Q: The target is SufE, an Fe-S metabolism protein from Ferrimonas: MIPSEAAFRENPVGPTLTREQLDAELKAQGHWQGRYRLLMKLGSRMPALAPQWHKADAEVAGCESATWLYHQELEGRHYFLADSEARIVRGLLVLVLAACNGRSSAELAQVGLDEWFRELGLADHLSPSRASGLNAVVRQILALADQI

The starting binder is an antibody Fv, numbered sequentially along each chain: VH: DVQLQESGPSLVKPSQTLSLTCSVTGDSVSSDDWSWIRKFPGNRLEYMGFVNDVGGPYYNPSLKSRISITRDTSKNQYYLDLNSVTTEDTATYYCANFFLEYWGQGTLVTVSA VL: DIVLTQSPATLSVTPGNSVSLSCRASQSVYIFLHWYQQKSHESPRLLIKYASTLASGIPSRFSGSGSGTDFTLSINSVETEDFGMYFCQQDEQLPLTFGGGTKLEIK

Modelled complex:
Amino acid sequence: MIPSEAAFRENPVGPTLTREQLDAELKAQGHWQGRYRLLMKLGSRMPALAPQWHKADAEVAGCESATWLYHQELEGRHYFLADSEARIVRGLLVLVLAACNGRSSAELAQVGLDEWFRELGLADHLSPSRASGLNAVVRQILALADQI
Amino acid sequence: DVQLQESGPSLVKPSQTLSLTCSVTGDSVSSDDWSWIRKFPGNRLEYMGFVNDVGGPYYNPSLKSRISITRDTSKNQYYLDLNSVTTEDTATYYCANFFLEYWGQGTLVTVSA
Amino acid sequence: DIVLTQSPATLSVTPGNSVSLSCRASQSVYIFLHWYQQKSHESPRLLIKYASTLASGIPSRFSGSGSGTDFTLSINSVETEDFGMYFCQQDEQLPLTFGGGTKLEIK
């Protein structure tokens, strides 16, 4: 009981909203309010999950705001769909999915999300609960990819 | 100098579709996300949704499948369609940018038989 | 949905006095709480963004404070053009929500 294969394939995060583009756009922001504004705008580009997919077993434990994650492996590559009630978290999920979608298990092990987020300076302005929730999502992504 | 202006009918009959246009000047519809908000009699404000800078919409779940927000980049306009209206949809309708910094003047729409 | 509760509903004040308006959120919105003024027959006007940042062109007699669930808009030495409705608004979570408003009126 997961979203259709078409939903994973039609997700623009990764193929259209690429990690390289997002890195450049975020690094162009000079201060924290500009980064927050960009994160909220990025979150608006991530497709929402229909309410039927807001299932308890897809909910990521440790997130203060409700956050859902789905995974499918297609032709040896991993694809993720996510959603959250919180606008900043949606923007952070865009970064995570842009880095992770369409990657093999070996590539996912090399993604370096912690280092990338430190380079972007995002941790300096996230509340502890937001940072903890983001780490929970990252751990779940890596665990799902490793189960094959 | 972003300016927004709502246009459309001021009277709509129950069960019909309420259709409004927001004309944007001083910015491109493609460069931001654009919102619709309404204010009911009694000063209650309701966020209705937005269309993002690539045409993807968000809709308030309270409006479910009744709402559609679209845009036309060649006309620099975006639109609200609200289906199957009742008298409870009587309100002043505003367009605004994504961060609600710039608002239109508002247009009163009355739903009455 | 995050409910924003504003108090008082109506505040009567003599020009020159100072007032504070309260907004309480049903759950944390962190700093993502904004204040608007709306006068009769006008659209809302952004006063304060991110709890405490004065919006462009807004007089310095307006100030905001708070974070999390409890927020305050303060008006130092109220002027006659300040009378009208004041709304808080959160954009931490979709859908965006507004408070019920505080009417500031002449005493």

How does it sit?

A: All structures and outcomes here are computed, not measured. The heavy chain lies along a target helix, with acidic side chains pairing with Arg37, Lys41 and Arg45, and Phe98 and Phe99 covering Met40. The light chain reaches the target's Trp32, Gln33 and Tyr36, while its CDR-L3 meets Arg87 and Arg130.

Q: If we make heavy-chain D33P and F99D, do we lose predicted affinity?

A: Yes, it falls sharply, and no reliable binding mode emerges. Asp33 had hydrogen-bonded to the target's Ser44, and Phe99 had covered Arg37, Met40 and Lys41. Proline cannot make that bond and aspartate is poorly suited to covering methionine, so either could be responsible.

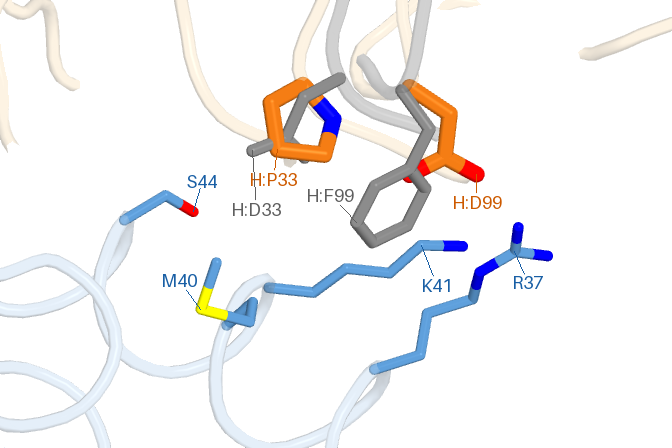
Heavy-chain D33P and F99D near Arg37, Met40, Lys41 and Ser44, with old side chains gray, new ones orange and target residues blue. Only one of the repeated predictions is pictured each time, with dashes for its possible hydrogen bonds; a bond that most other predictions lack is treated as absent in the text.

Q: Is modelled binding enhanced by heavy-chain E101Q with light-chain Y30L?

A: No, it is greatly diminished. Gln101 gives up the salt bridge to the target's Arg37. Leu30, lacking tyrosine's hydroxyl and reach, loses hydrogen bonds to Glu64 and Arg130. The binder's contacts with Gln33 go too.

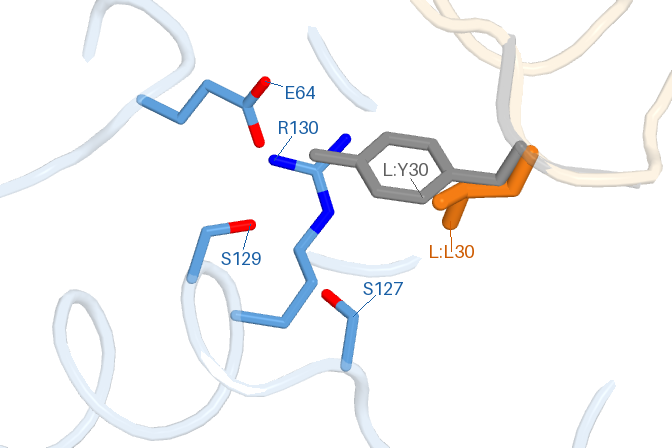
Light-chain Y30L near the target's Glu64, Ser127 and Arg130.

Q: Tell me what light-chain F32Y and Y50Q do to predicted affinity.

A: They leave it about unchanged. Position 32 in CDR-L1 keeps the target's Tyr36 but loses Met40 and Ile88, and position 50 in CDR-L2 lets go of Gln33. Those contacts may be dispensable, but the starting design remains the running best.

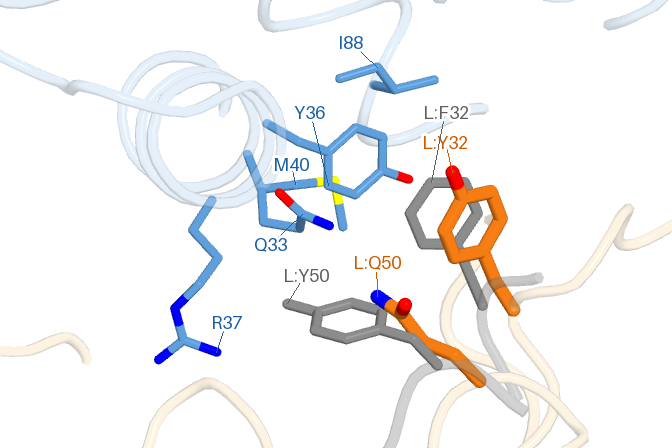
Light-chain F32Y and Y50Q near the target's Gln33, Tyr36, Met40 and Ile88.

Q: Is heavy-chain E101W predicted to improve on the running best?

A: No, it is a big step backward. Tryptophan rests against the target's Arg37 where glutamate formed a salt bridge. Its bulk may fit this end of CDR-H3 poorly.

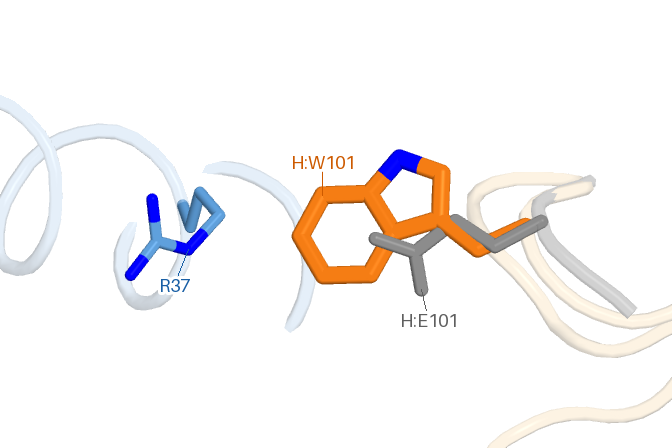
Heavy-chain E101W beside the target's Arg37.

Q: Does light-chain E92D cost us predicted affinity?

A: No, it is roughly kept. The shorter acid preserves both the backbone hydrogen bond with the target's Arg87 and the salt bridge to Arg130. The running best stays as it is.

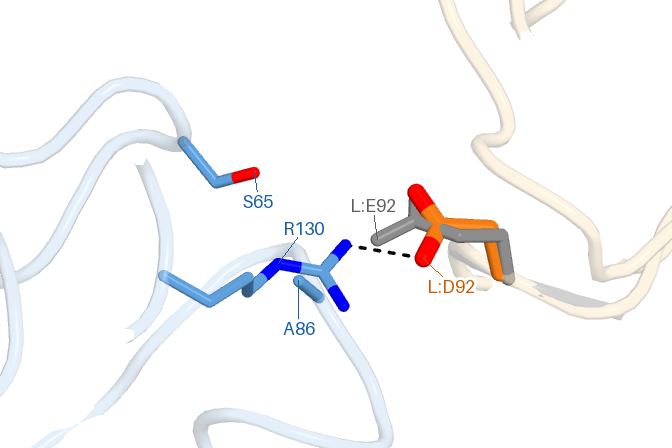
Light-chain E92D near the target's Ser65, Ala86 and Arg130.

Q: Do heavy-chain F50Y and N52H enhance modelled binding?

A: No, they diminish it. In CDR-H2, Tyr50 still touches the target's Ser44, but His52 trades asparagine's hydrogen bond to that residue's backbone for contact with Arg45. Heavy-chain Asp53 loses its salt bridge to Arg45, suggesting that the larger residues unsettle the loop.

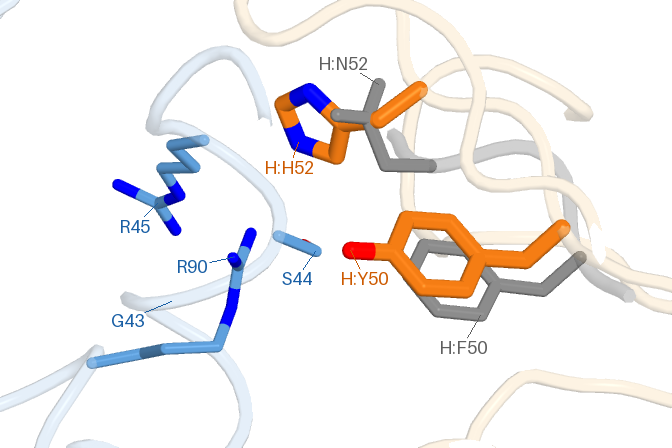
Heavy-chain F50Y and N52H near the target's Ser44 and Arg45.

Q: What do heavy-chain D32V and light-chain Q93E do to expected affinity?

A: They lower it drastically, leaving the binder's placement uncertain. Valine cannot replace Asp32's salt bridge to the target's Lys41, and glutamate adds negative charge where Gln93 touched the acidic Glu85. Either could hurt.

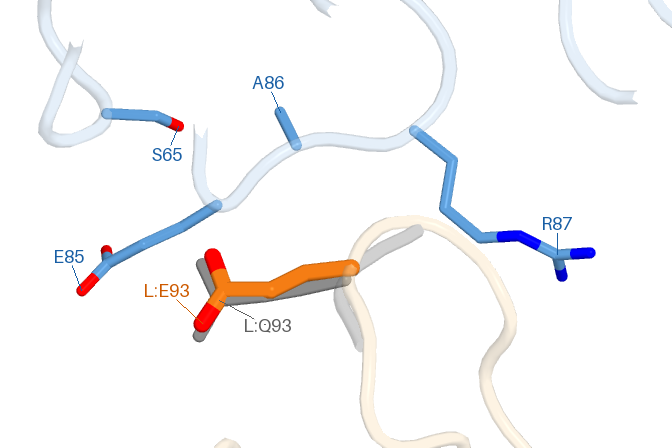
Light-chain Q93E, laid onto the earlier design's pose, near the target's Ser65, Glu85, Ala86 and Arg87.

Q: Is light-chain E92D with Q93Y a predicted improvement?

A: Yes, and this mutant becomes the running best. Asp92 keeps glutamate's contacts. Where Gln93 touched only the target's Glu85, Tyr93 spreads over Ser65, Glu85 and Ala86 and hydrogen-bonds to Arg130. Since E92D alone changes little, the broad, polar-tipped ring probably supplies the gain.

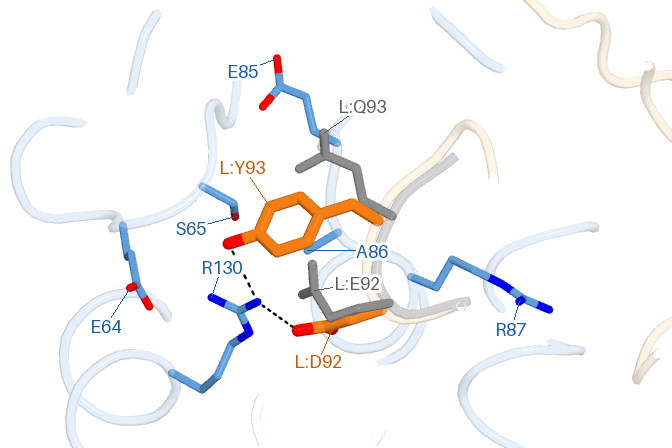
Light-chain E92D and Q93Y near the target's Ser65, Glu85, Ala86 and Arg130.

Q: If we make heavy-chain F99W and light-chain D92I, does predicted affinity drop?

A: Yes, it drops. Trp99 retains the target's Arg37 and Met40 but loses Lys41. Ile92 keeps the backbone bond with Arg87 and touches Ile88, but forfeits the salt bridge to Arg130. The new hydrophobic contact apparently does not cover these losses.

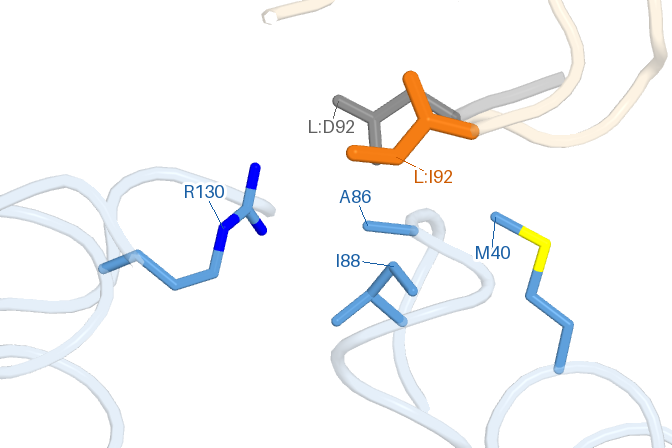
Light-chain D92I near the target's Ile88 and Arg130.

Q: Is modelled binding enhanced by heavy-chain D53S with light-chain D91G?

A: Yes, enhanced, and both carry forward. Ser53 only grazes the target's Arg45, and Gly91 keeps just the backbone hydrogen bond to Arg87, so each gives up a salt bridge. The contacts don't explain the gain. Glycine may relieve crowding or spare the cost of burying a charge, but neither mutation is tested alone.

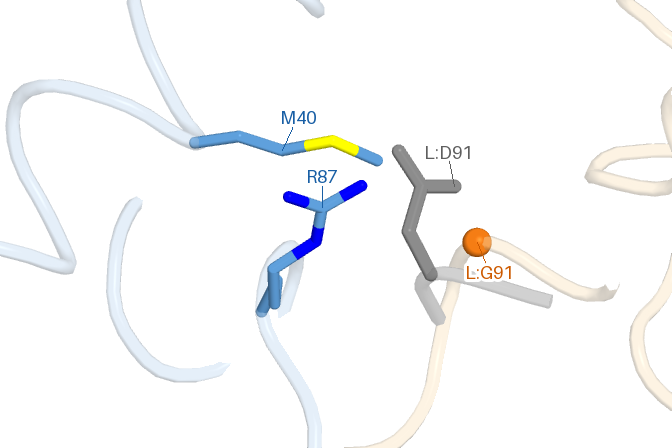
Light-chain D91G near the target's Met40 and Arg87.

Q: Tell me how heavy-chain F50H and light-chain G91F affect predicted affinity.

A: They lower it. His50 largely loses phenylalanine's contact with the target's Ser44. Phe91 keeps the bond to Arg87 and reaches Met40, but light-chain Leu94 loses a backbone hydrogen bond with Glu85, perhaps because the ring displaces CDR-L3.

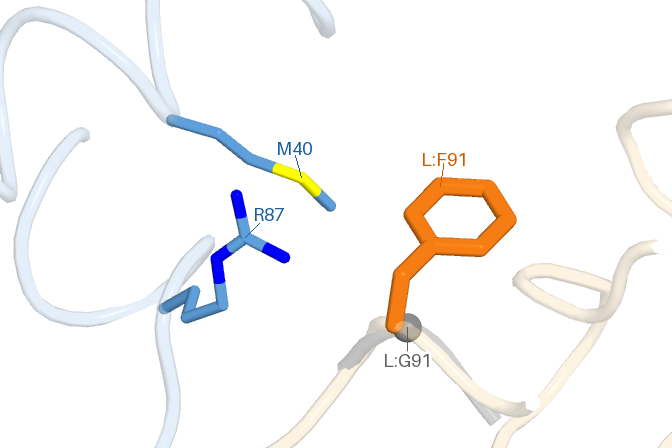
Light-chain G91F near the target's Met40 and Arg87.

Q: Are heavy-chain F98I and F99G predicted to beat the running best?

A: No, they fall far behind. Ile98 keeps the target's Lys41 but loses Met40 and Arg87, while Gly99 gives up Arg37, Met40 and Lys41. CDR-L3 contacts loosen too. These rings probably form the interface's core, covering methionine and the hydrocarbon stems of the basic residues.

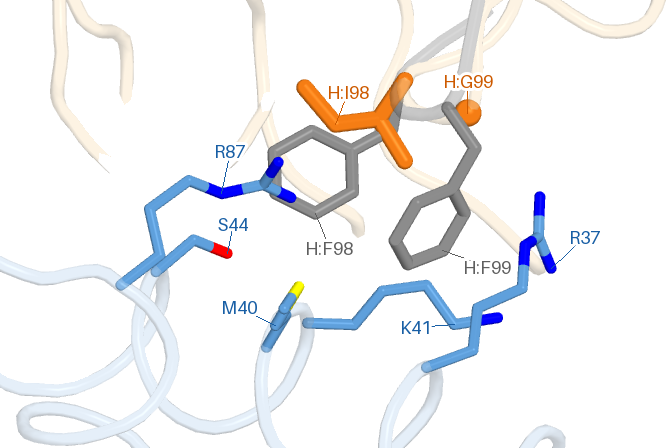
Heavy-chain F98I and F99G near the target's Arg37, Met40, Lys41 and Arg87.

Q: Do we lose predicted affinity with light-chain I31P?

A: No, we gain it, giving a new running best. Proline lies against the target's Trp32, as isoleucine did. Elsewhere in the light chain, Phe32 gains Leu126 and Tyr50 gains Trp32, though Tyr30 and Tyr93 shed some contact. Proline's rigidity may hold CDR-L1 in a shape that seats its neighbours better.

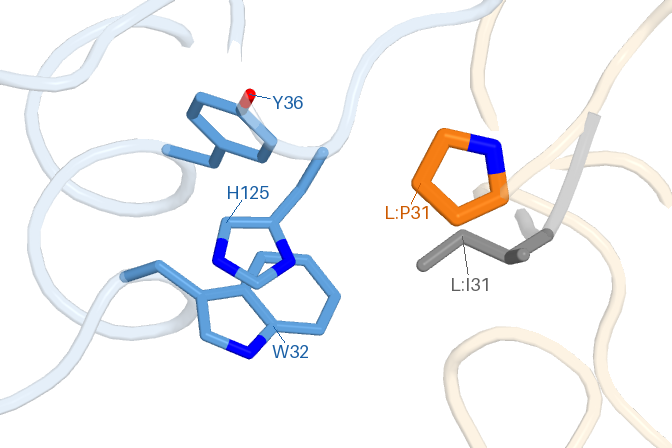
Light-chain I31P near the target's Trp32, Tyr36 and His125.

Q: Do light-chain P31G and G91L strengthen modelled binding?

A: No, they weaken it greatly. Gly31 leaves the target's Trp32, and light-chain Phe32 loses Ile88 and Leu126, although Tyr30 gains hydrogen bonds. Leu91 keeps the backbone bond to Arg87 and adds nothing. A looser CDR-L1, crowding at 91, or both may be responsible.

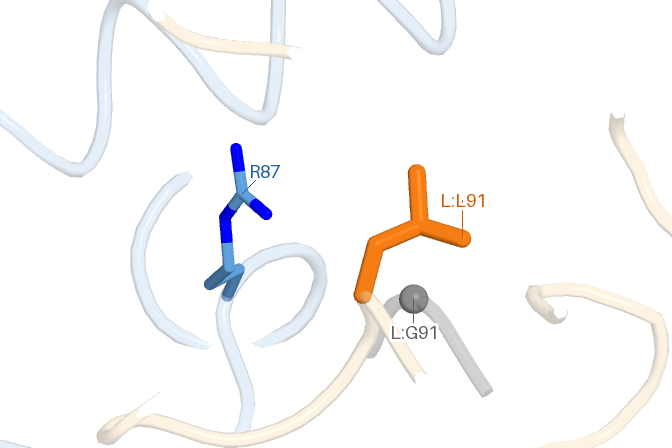
Light-chain G91L beside the target's Arg87.

Q: What does heavy-chain E101H do to expected affinity?

A: It leaves it essentially unchanged, and is not carried forward. The salt bridge to the target's Arg37 disappears, and light-chain Lys49 sits near that like charge. So the bridge seems dispensable here, and the earlier setbacks may owe more to tryptophan's bulk and to the Y30L that accompanied glutamine, though the background also differs.

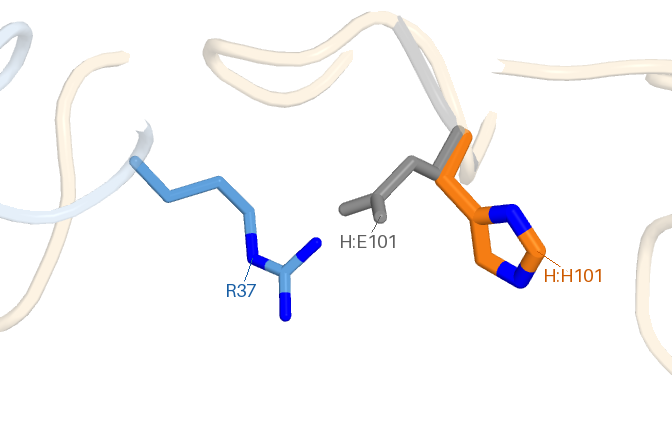
Heavy-chain E101H beside the target's Arg37.

Q: Is light-chain Y30F with Y50R a predicted improvement?

A: No, a step backward. Tyr30 only brushed the target's His125 and Ser127, and Phe30 has no lasting contact. Arg50 hydrogen-bonds to Gln33 and Tyr36 but abandons Trp32, as does light-chain Pro31. The new polar bonds may be a poor trade for covering that tryptophan.

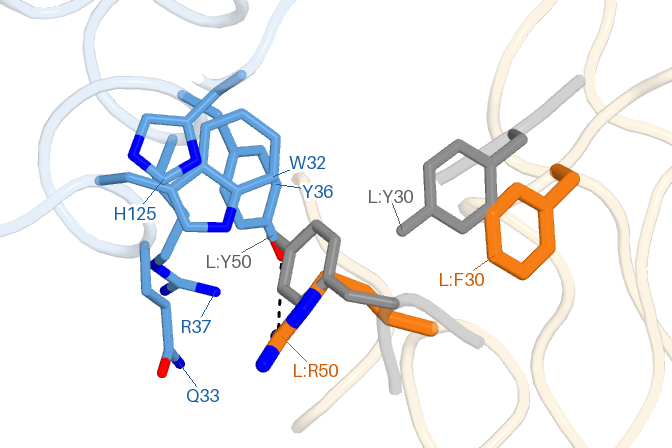
Light-chain Y30F and Y50R near the target's Trp32, Gln33, Tyr36 and His125.

Q: Which design is best overall?

A: The one carrying heavy-chain D53S and light-chain I31P, D91G, E92D and Q93Y. It is predicted to bind far better than the start, with a confidently modelled interface: VH: DVQLQESGPSLVKPSQTLSLTCSVTGDSVSSDDWSWIRKFPGNRLEYMGFVNSVGGPYYNPSLKSRISITRDTSKNQYYLDLNSVTTEDTATYYCANFFLEYWGQGTLVTVSA VL: DIVLTQSPATLSVTPGNSVSLSCRASQSVYPFLHWYQQKSHESPRLLIKYASTLASGIPSRFSGSGSGTDFTLSINSVETEDFGMYFCQQGDYLPLTFGGGTKLEIK

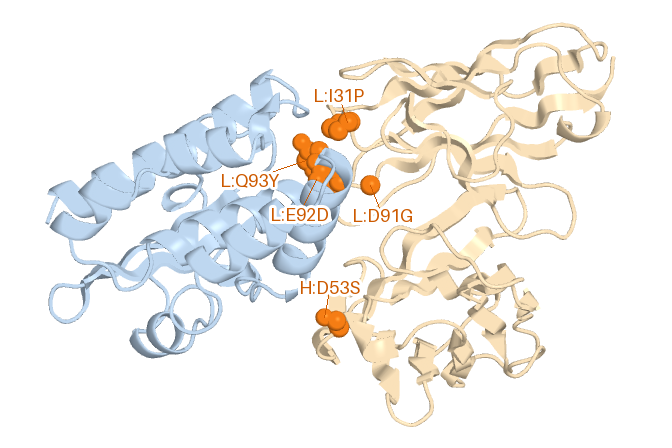
The final complex, with the target pale blue, the binder pale orange and side chains that differ from the start as orange spheres.

Q: What does this target want from a binder?

A: The predictions favor an aromatic core with polar contacts around it. In the heavy chain, that means Phe98 and Phe99 over the target's Met40 and Lys41, Asp32 pairing with Lys41, and Asp33, Phe50 and Asn52 around Ser44.

In the light chain, they favor a rigid Pro31 against the target's Trp32, flanked by aromatic residues at 32 and 50. CDR-L3 does best with glycine at 91, backbone hydrogen bonds to Arg87, an acid at 92 for Arg130, and tyrosine at 93 across Ser65 and Glu85.

They disfavor stripping the CDR-H3 rings, tryptophan at heavy-chain 101, and, in the light chain, bulk at 91, glycine at 31 or an acid at 93. Most of those warnings come from paired mutations, so individual blame is uncertain. Although the target's surface is rich in basic residues, the salt bridges from heavy-chain 53 and 101 and light-chain 91 all appear expendable.